The target was a thioredoxin domain-containing protein from Rhodospirillales. The site was a mostly helical surface, where a patch of leucines and alanines lay among charged and polar side chains.

Target sequence: MKPFIRLLGAVAALFLVSQTAAAADLSYPIDQVLGKPDAPLTVIEYASTTCPHCATFHKTTLPKFKSEWIETGKAKLIYRDFPTGPRGLSVGASMIAHCAGPDRYFGLLALIMEQQDKWMQSQNPLVELKKLAKLAGMGEDKVDDCLKRQDLANAINERAKDGNEKLGVESTPSLIINGKVVPGAIPYDQLDKALKAASK

Starting minibinder, 79 residues: SEFDDMFEAFEEQMYEFFDENGVSPDEVMDLDPEDAKDYLLDLAEEYGDSSFENMLELIPDDRFEELIDRFIEEYRRRQ

Predicted starting complex, target first:
Amino acid sequence: MKPFIRLLGAVAALFLVSQTAAAADLSYPIDQVLGKPDAPLTVIEYASTTCPHCATFHKTTLPKFKSEWIETGKAKLIYRDFPTGPRGLSVGASMIAHCAGPDRYFGLLALIMEQQDKWMQSQNPLVELKKLAKLAGMGEDKVDDCLKRQDLANAINERAKDGNEKLGVESTPSLIINGKVVPGAIPYDQLDKALKAASK
Amino acid sequence: SEFDDMFEAFEEQMYEFFDENGVSPDEVMDLDPEDAKDYLLDLAEEYGDSSFENMLELIPDDRFEELIDRFIEEYRRRQ
Repeated sequence: MKPFIRLLGAVAALFLVSQTAAAADLSYPIDQVLGKPDAPLTVIEYASTTCPHCATFHKTTLPKFKSEWIETGKAKLIYRDFPTGPRGLSVGASMIAHCAGPDRYFGLLALIMEQQDKWMQSQNPLVELKKLAKLAGMGEDKVDDCLKRQDLANAINERAKDGNEKLGVESTPSLIINGKVVPGAIPYDQLDKALKAASK
Repeated sequence: SEFDDMFEAFEEQMYEFFDENGVSPDEVMDLDPEDAKDYLLDLAEEYGDSSFENMLELIPDDRFEELIDRFIEEYRRRQ
């Protein structure tokens, strides 16, 4: 059963303002949006900061998706963590991106993904992640405080669990486009076709 | 300081970009700090280096001017 239906009286009242558009996708307080909030298409990416295919997707397909669909106002992106091994490192890197704040979240996430091989192959991945965080204005003390936030770690893991149990995500990266799971680090031309079909 | 820490991370990214793409740091020596970000963004696009492009876009323009100004000064001192 979807969590949006669990409270018949109060949940129904809250969703009367927005029910016509949001029935298929879950909403979470830690969701961040890349692009215009009113863009007609929503693409949800389930991915892991430690997944090599996710890094490849962020280096190859995502830049063209951003320029052709997001910057033109045709789509928006929500990134959702789906941690893979090492899970502590996957969650920690994502927590760092979240703690940079909404204005820096996607910029820092992009660096974490695009430089994944460098920081994961390091003798101390946390030191390398802290260097990236400094570019976003996060000093070591702010990163250390960020990594102590059990509430944030729990929110990340609970959203990922829902992605598996409620939306059928089984691998990373996976995209949710118009309620459908599209698994794999798909090339841009395949994403473009799916988005055009969804925009009819 | 927070700026010193940011500069160290910035300097590493700059040299990695130069090394990976065969670009001389001399390319930035004559830039006015106000123009340097746009110049480097164009260069990142020319080399297809989206990681460097994202790093440049992450930094606010006024902070970038301070960082590039110091980068040029430090590079000259090492010569």

All structures and binding effects described here were predicted by computation, and none was measured.

Initially, binder M6, A9 and Q13 in helix 1 and M55 and L58 in helix 4 gathered around target L135. Binder E12, E16 and E57 formed salt bridges with target K131, K118 and K66, respectively. Each candidate was made by changing the template, the best binder so far, and was compared with it.

## Candidate 1: Q13E

Q13E was predicted to weaken binding. In helix 1, glutamate kept the glutamine's hydrogen bond to target Q115 and its contact with L135, so the contacts did not explain the loss. A charge may have been costly to shelter beside a leucine.

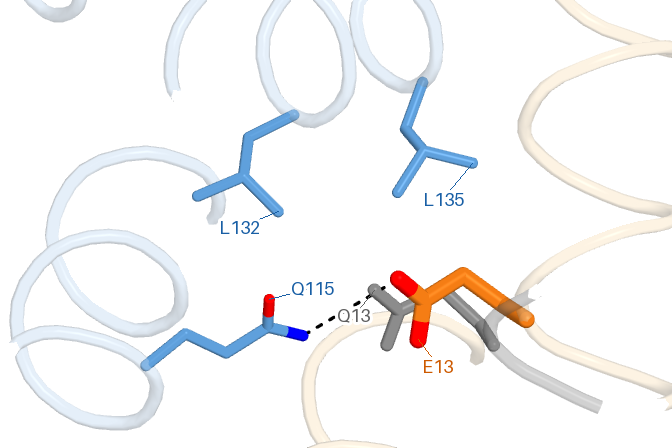
Q13E with target Q115, L132 and L135, showing the old side chain in gray, the new one in orange and target residues in blue. Here and below, any dashes link polar atoms that lie close in one sampled model; the text follows the consensus of the predictions, so the two can differ.

## Candidate 2: M55I+L58W

M55I+L58W was predicted to weaken binding greatly. In helix 4, I55 still touched target L111 and L135, while W58 kept the leucine's contacts with target R104, G107, L135 and A136 and added L111. Tryptophan may have been too bulky, or branched isoleucine less adaptable than methionine, but the pairing left the cause open.

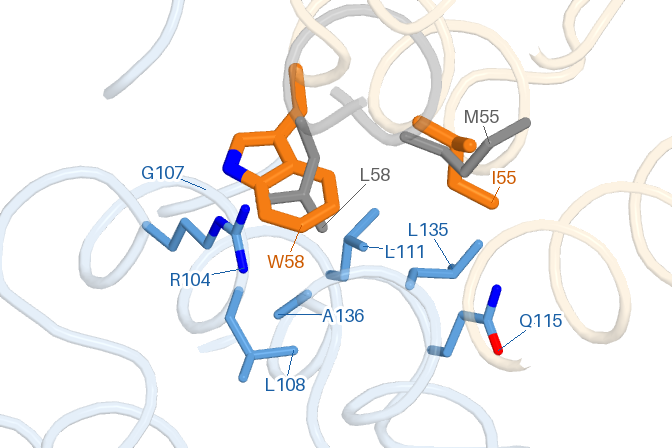
M55I+L58W among target R104, G107, L111, L135 and A136.

## Candidate 3: E12T+S50Q

With E12T+S50Q, predicted binding fell sharply. The short, neutral T12 lost the glutamate's salt bridge to target K131, though it also escaped the like charge of E128. In helix 4, Q50 traded serine's hydrogen bond to target E114 for one to the backbone of K59. Either change could have been responsible.

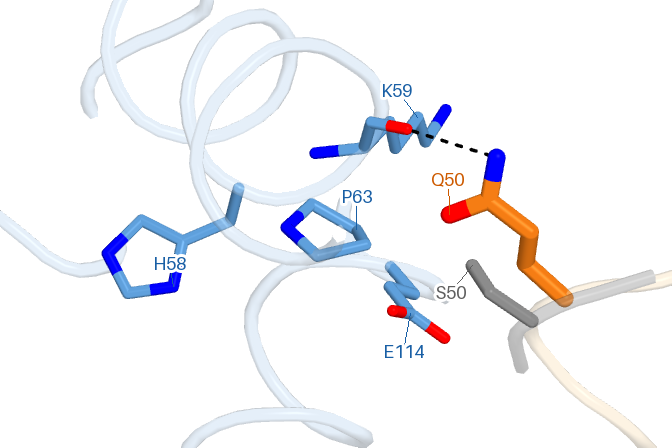
S50Q beside target H58, K59, P63 and E114.

## Candidate 4: A9I+L58V

A large weakening of binding was predicted for A9I+L58V. Binder I9 reached beyond target L135 to K131, and that lysine lost its salt bridge with binder E12. V58 exchanged target G107 for L108 and gained a backbone hydrogen bond to R104. Crowding at position 9 and a poorer fit at 58 were both plausible causes.

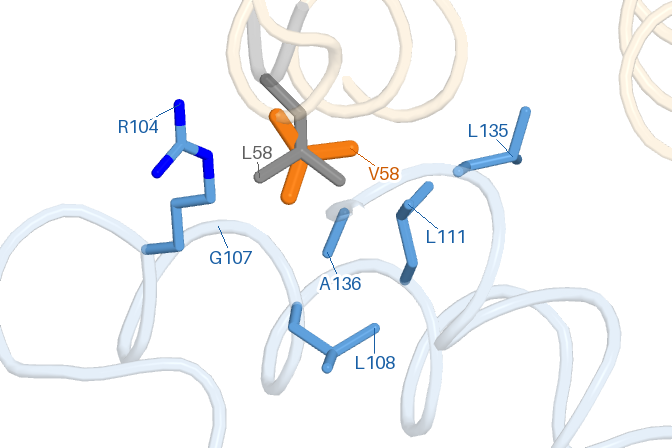
L58V among target R104, G107, L108, L135 and A136.

## Candidate 5: I59M

The loop change I59M was predicted to weaken binding. Both side chains only grazed target L135, but binder M6 lost its contact with that leucine. The effect may therefore have been indirect, through the way the binder's own side chains fitted together.

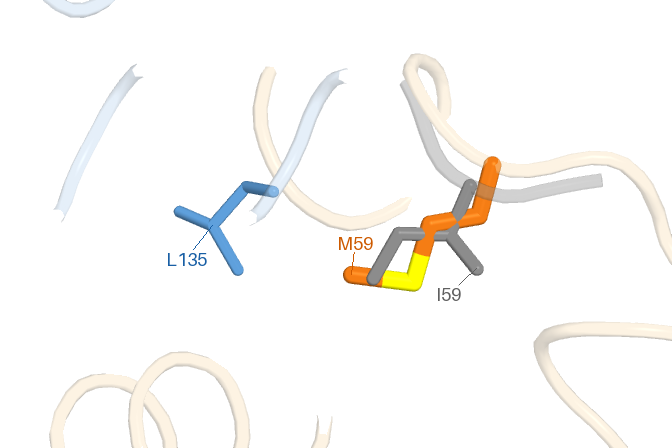
I59M near target L135.

## Candidate 6: A9Q+S51Y

A9Q+S51Y was predicted to weaken binding considerably. Q9 spread onto target K131 and K134, and binder E12 again lost its salt bridge. In helix 4, Y51 lay against target L111, Q115 and L132 but gave up serine's hydrogen bonds to E114 and Q115. Binder Q13 lost its hydrogen bond too, suggesting that the added bulk displaced useful polar contacts.

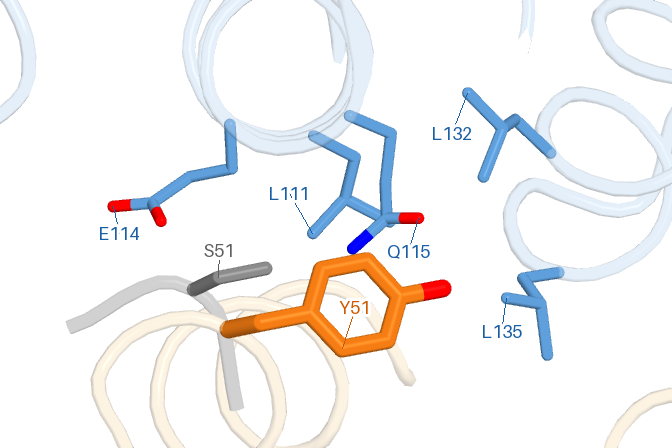
S51Y with target L111, E114, Q115 and L132.

## Candidate 7: M6Q+N54T

M6Q+N54T was predicted to strengthen binding and became the template. Where methionine had rested against target L135, Q6 hydrogen-bonded to its backbone. T54 kept asparagine's contact with target A110 and hydrogen bond to E114, and also reached L111. Threonine's methyl and hydroxyl groups plausibly suited this boundary between nonpolar and charged surface. Neither change was tested alone, and the gain came despite binder S50 and S51 losing hydrogen bonds to target E114.

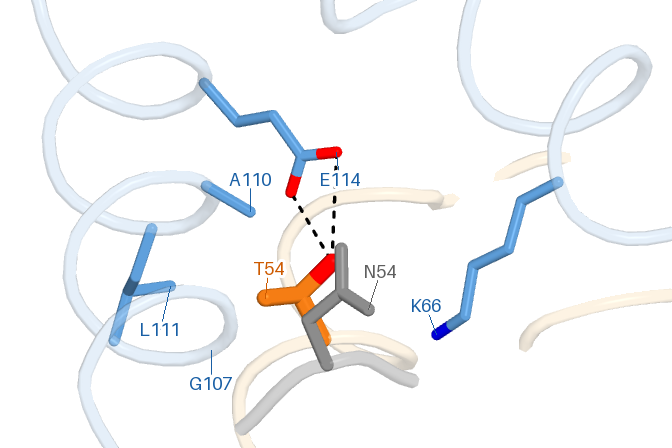
N54T beside target A110, L111 and E114.

## Candidate 8: S51D+T54I

Binding was predicted to weaken markedly with S51D+T54I. D51 replaced a hydrogen bond to target Q115 with a salt bridge to K118, but brought a negative charge close to E114. I54 touched target A110, L111 and E114 without threonine's hydrogen bond. The target glutamate thus lost a partner and gained a repulsive neighbor, which probably outweighed the new bridge.

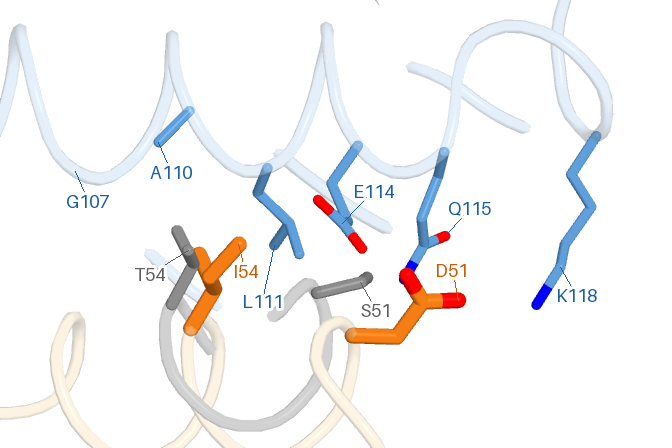
S51D+T54I with target A110, L111, E114, Q115 and K118.

## Candidate 9: D5E+S50Q

D5E+S50Q was predicted to strengthen binding, and both changes were carried forward. In helix 1, the longer E5 stayed against target K134 and added a hydrogen bond to the backbone of E140. Serine 50 had only brushed target K59 and E114, whereas glutamine lay against both and hydrogen-bonded to the K59 backbone. Extra reach seemed useful. Because S50Q also appeared in candidate 3, E12T became the likelier cause of that loss, although the templates differed.

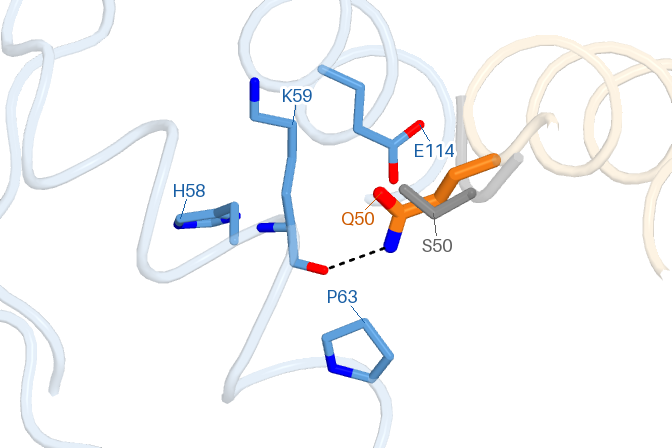
S50Q with target H58, K59, P63 and E114.

## Candidate 10: A9Y

On its own, A9Y was predicted to weaken binding greatly. Tyrosine kept alanine's contact with target L135 and added K131, while binder E12 lost its hold on that lysine. Isoleucine, glutamine and tyrosine at position 9 had all coincided with the loss of this salt bridge, suggesting that alanine left room for it to form.

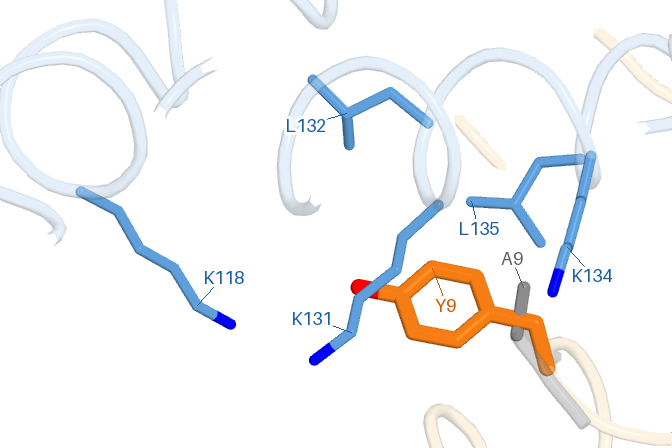
A9Y among target K131, L132, K134 and L135.

## Candidate 11: Q6V

Weaker binding was predicted for Q6V. Glutamine had leaned on target K134 and hydrogen-bonded to the backbone of L135; the shorter, nonpolar valine scarcely reached either. Binder E2 also lost a salt bridge to target K142, and binder E5 its bond to target E140, so this end of helix 1 appeared to loosen.

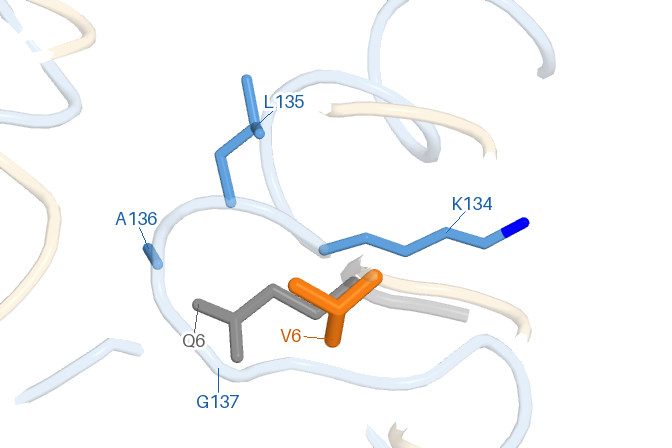
Q6V near target K134, L135, A136 and G137.

## Candidate 12: Q6V+Q13A

Q6V+Q13A was predicted to weaken binding severely. V6 again lacked the backbone hydrogen bond, and A13 gave up both the bond to target Q115 and the contact with L135. Binder M55 also parted from target L111. The loss exceeded that of Q6V alone, which pointed to a contribution from Q13 itself.

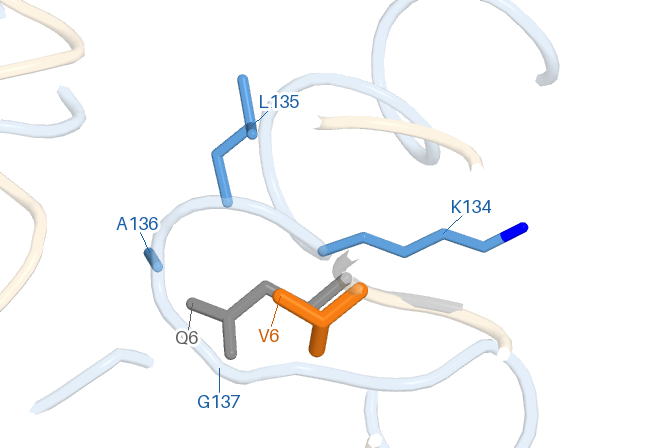
Q6V beside target K134, L135, A136 and G137.

## Candidate 13: E5D+V28I

Predicted binding weakened with E5D+V28I. Aspartate still touched target K134 but no longer bonded to the backbone of E140. Binder position 28, in helix 2, made no lasting target contact with either side chain. The shorter reach at position 5 was the simpler explanation, though an internal effect of I28 remained possible.

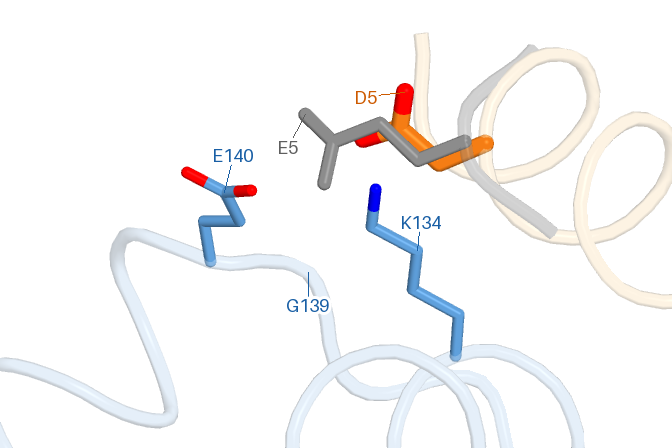
E5D with target K134, G139 and E140.

## Candidate 14: E5D+L58A

E5D+L58A was predicted to weaken binding drastically. The binder could not be placed reliably on the target, so its new contacts were unknown. Alanine would have removed most of the side chain that had rested on target R104, G107, L135 and A136, perhaps compounding any cost of shortening binder E5.

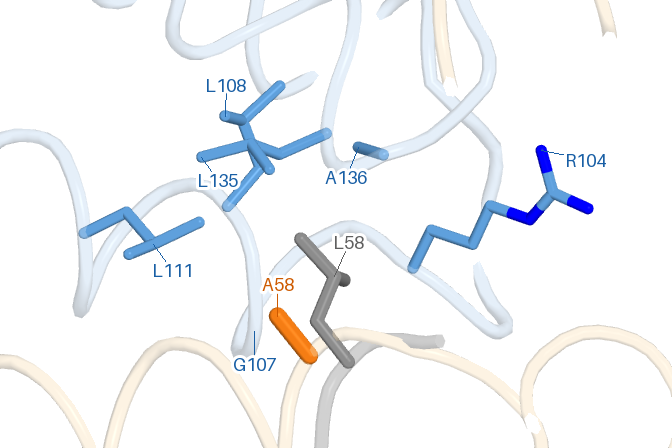
L58A with target R104, G107, L135 and A136.

## Candidate 15: Q6E+L58F

For Q6E+L58F, the prediction was much weaker binding. No trustworthy arrangement of the complex emerged, leaving only chemical inference. A charged glutamate side chain could not donate glutamine's hydrogen bond to the backbone of target L135, and a rigid phenylalanine ring may have fitted poorly in place of binder L58.

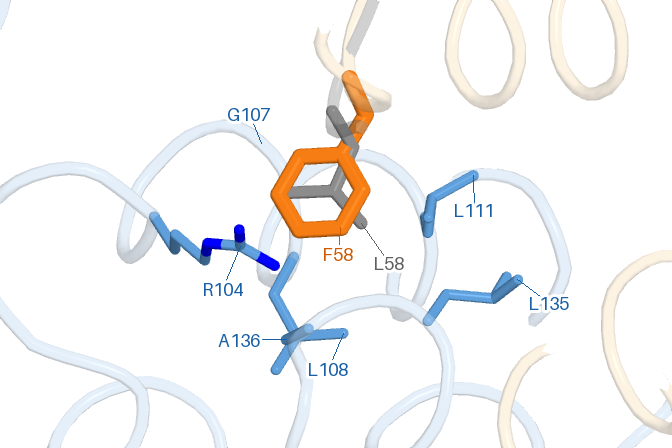
L58F with target R104, G107, L135 and A136.

## Candidate 16: E53K

E53K was predicted to strengthen binding and was kept. Neither residue at this helix 4 position held a stable contact with the target. Binder Q50 shifted from target K59 to P63, and binder E5 lost its bond to target E140, so the contacts offered no clear explanation. Reversing a charge on this very acidic binder may have eased repulsion within it or with the target.

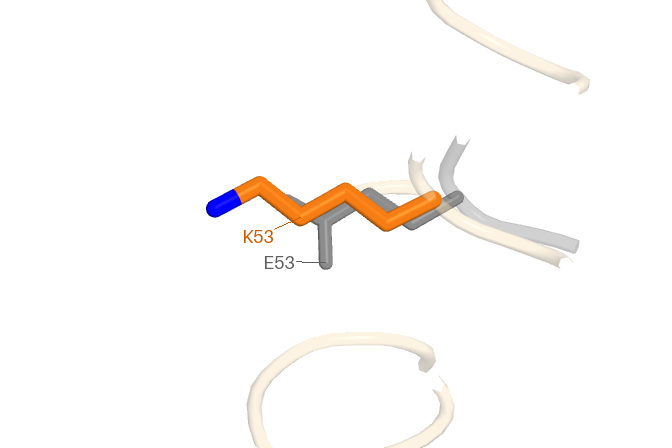
E53K on the binder, with no target residue close enough to be drawn.

## What the predictions favored

Candidate 16 was the best design overall. It carried D5E+M6Q+S50Q+E53K+N54T and was predicted to bind far more strongly than the start, with a confidently modelled interface.

Final sequence: SEFDEQFEAFEEQMYEFFDENGVSPDEVMDLDPEDAKDYLLDLAEEYGDQSFKTMLELIPDDRFEELIDRFIEEYRRRQ

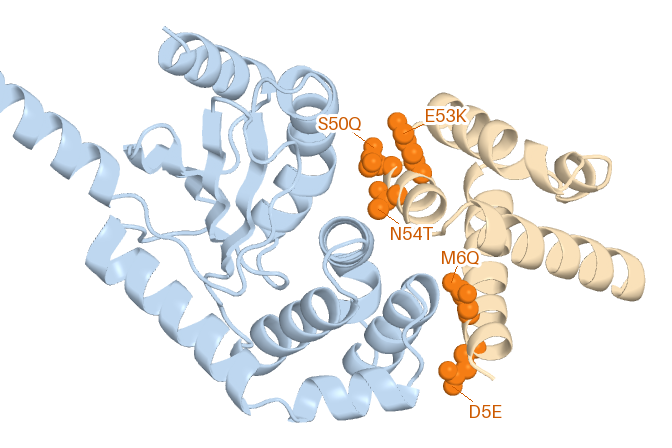
The final complex, with the target in pale blue, the binder in pale orange and side chains that differ from the start as orange spheres.

The predictions favored a nonpolar center around target L111 and L135, covered by a small A9, a flexible M55 and a medium-sized L58 from the binder. Around it, they favored neutral hydrogen-bonding side chains: Q6 for the backbone of target L135, Q13 for target Q115 and T54 for target E114, with a small serine at 51. At the rim, binder E2, E12 and E16 paired with target lysines, while the longer E5 and Q50 were favored together, as was lysine at 53 on its own.

The predictions argued against bulk at binder position 9, valine at 6, and glutamate or alanine at 13. Replacing L58, removing the acid at 12 and placing an acid at 51 beside target E114 also looked best avoided, although each was seen only alongside another change.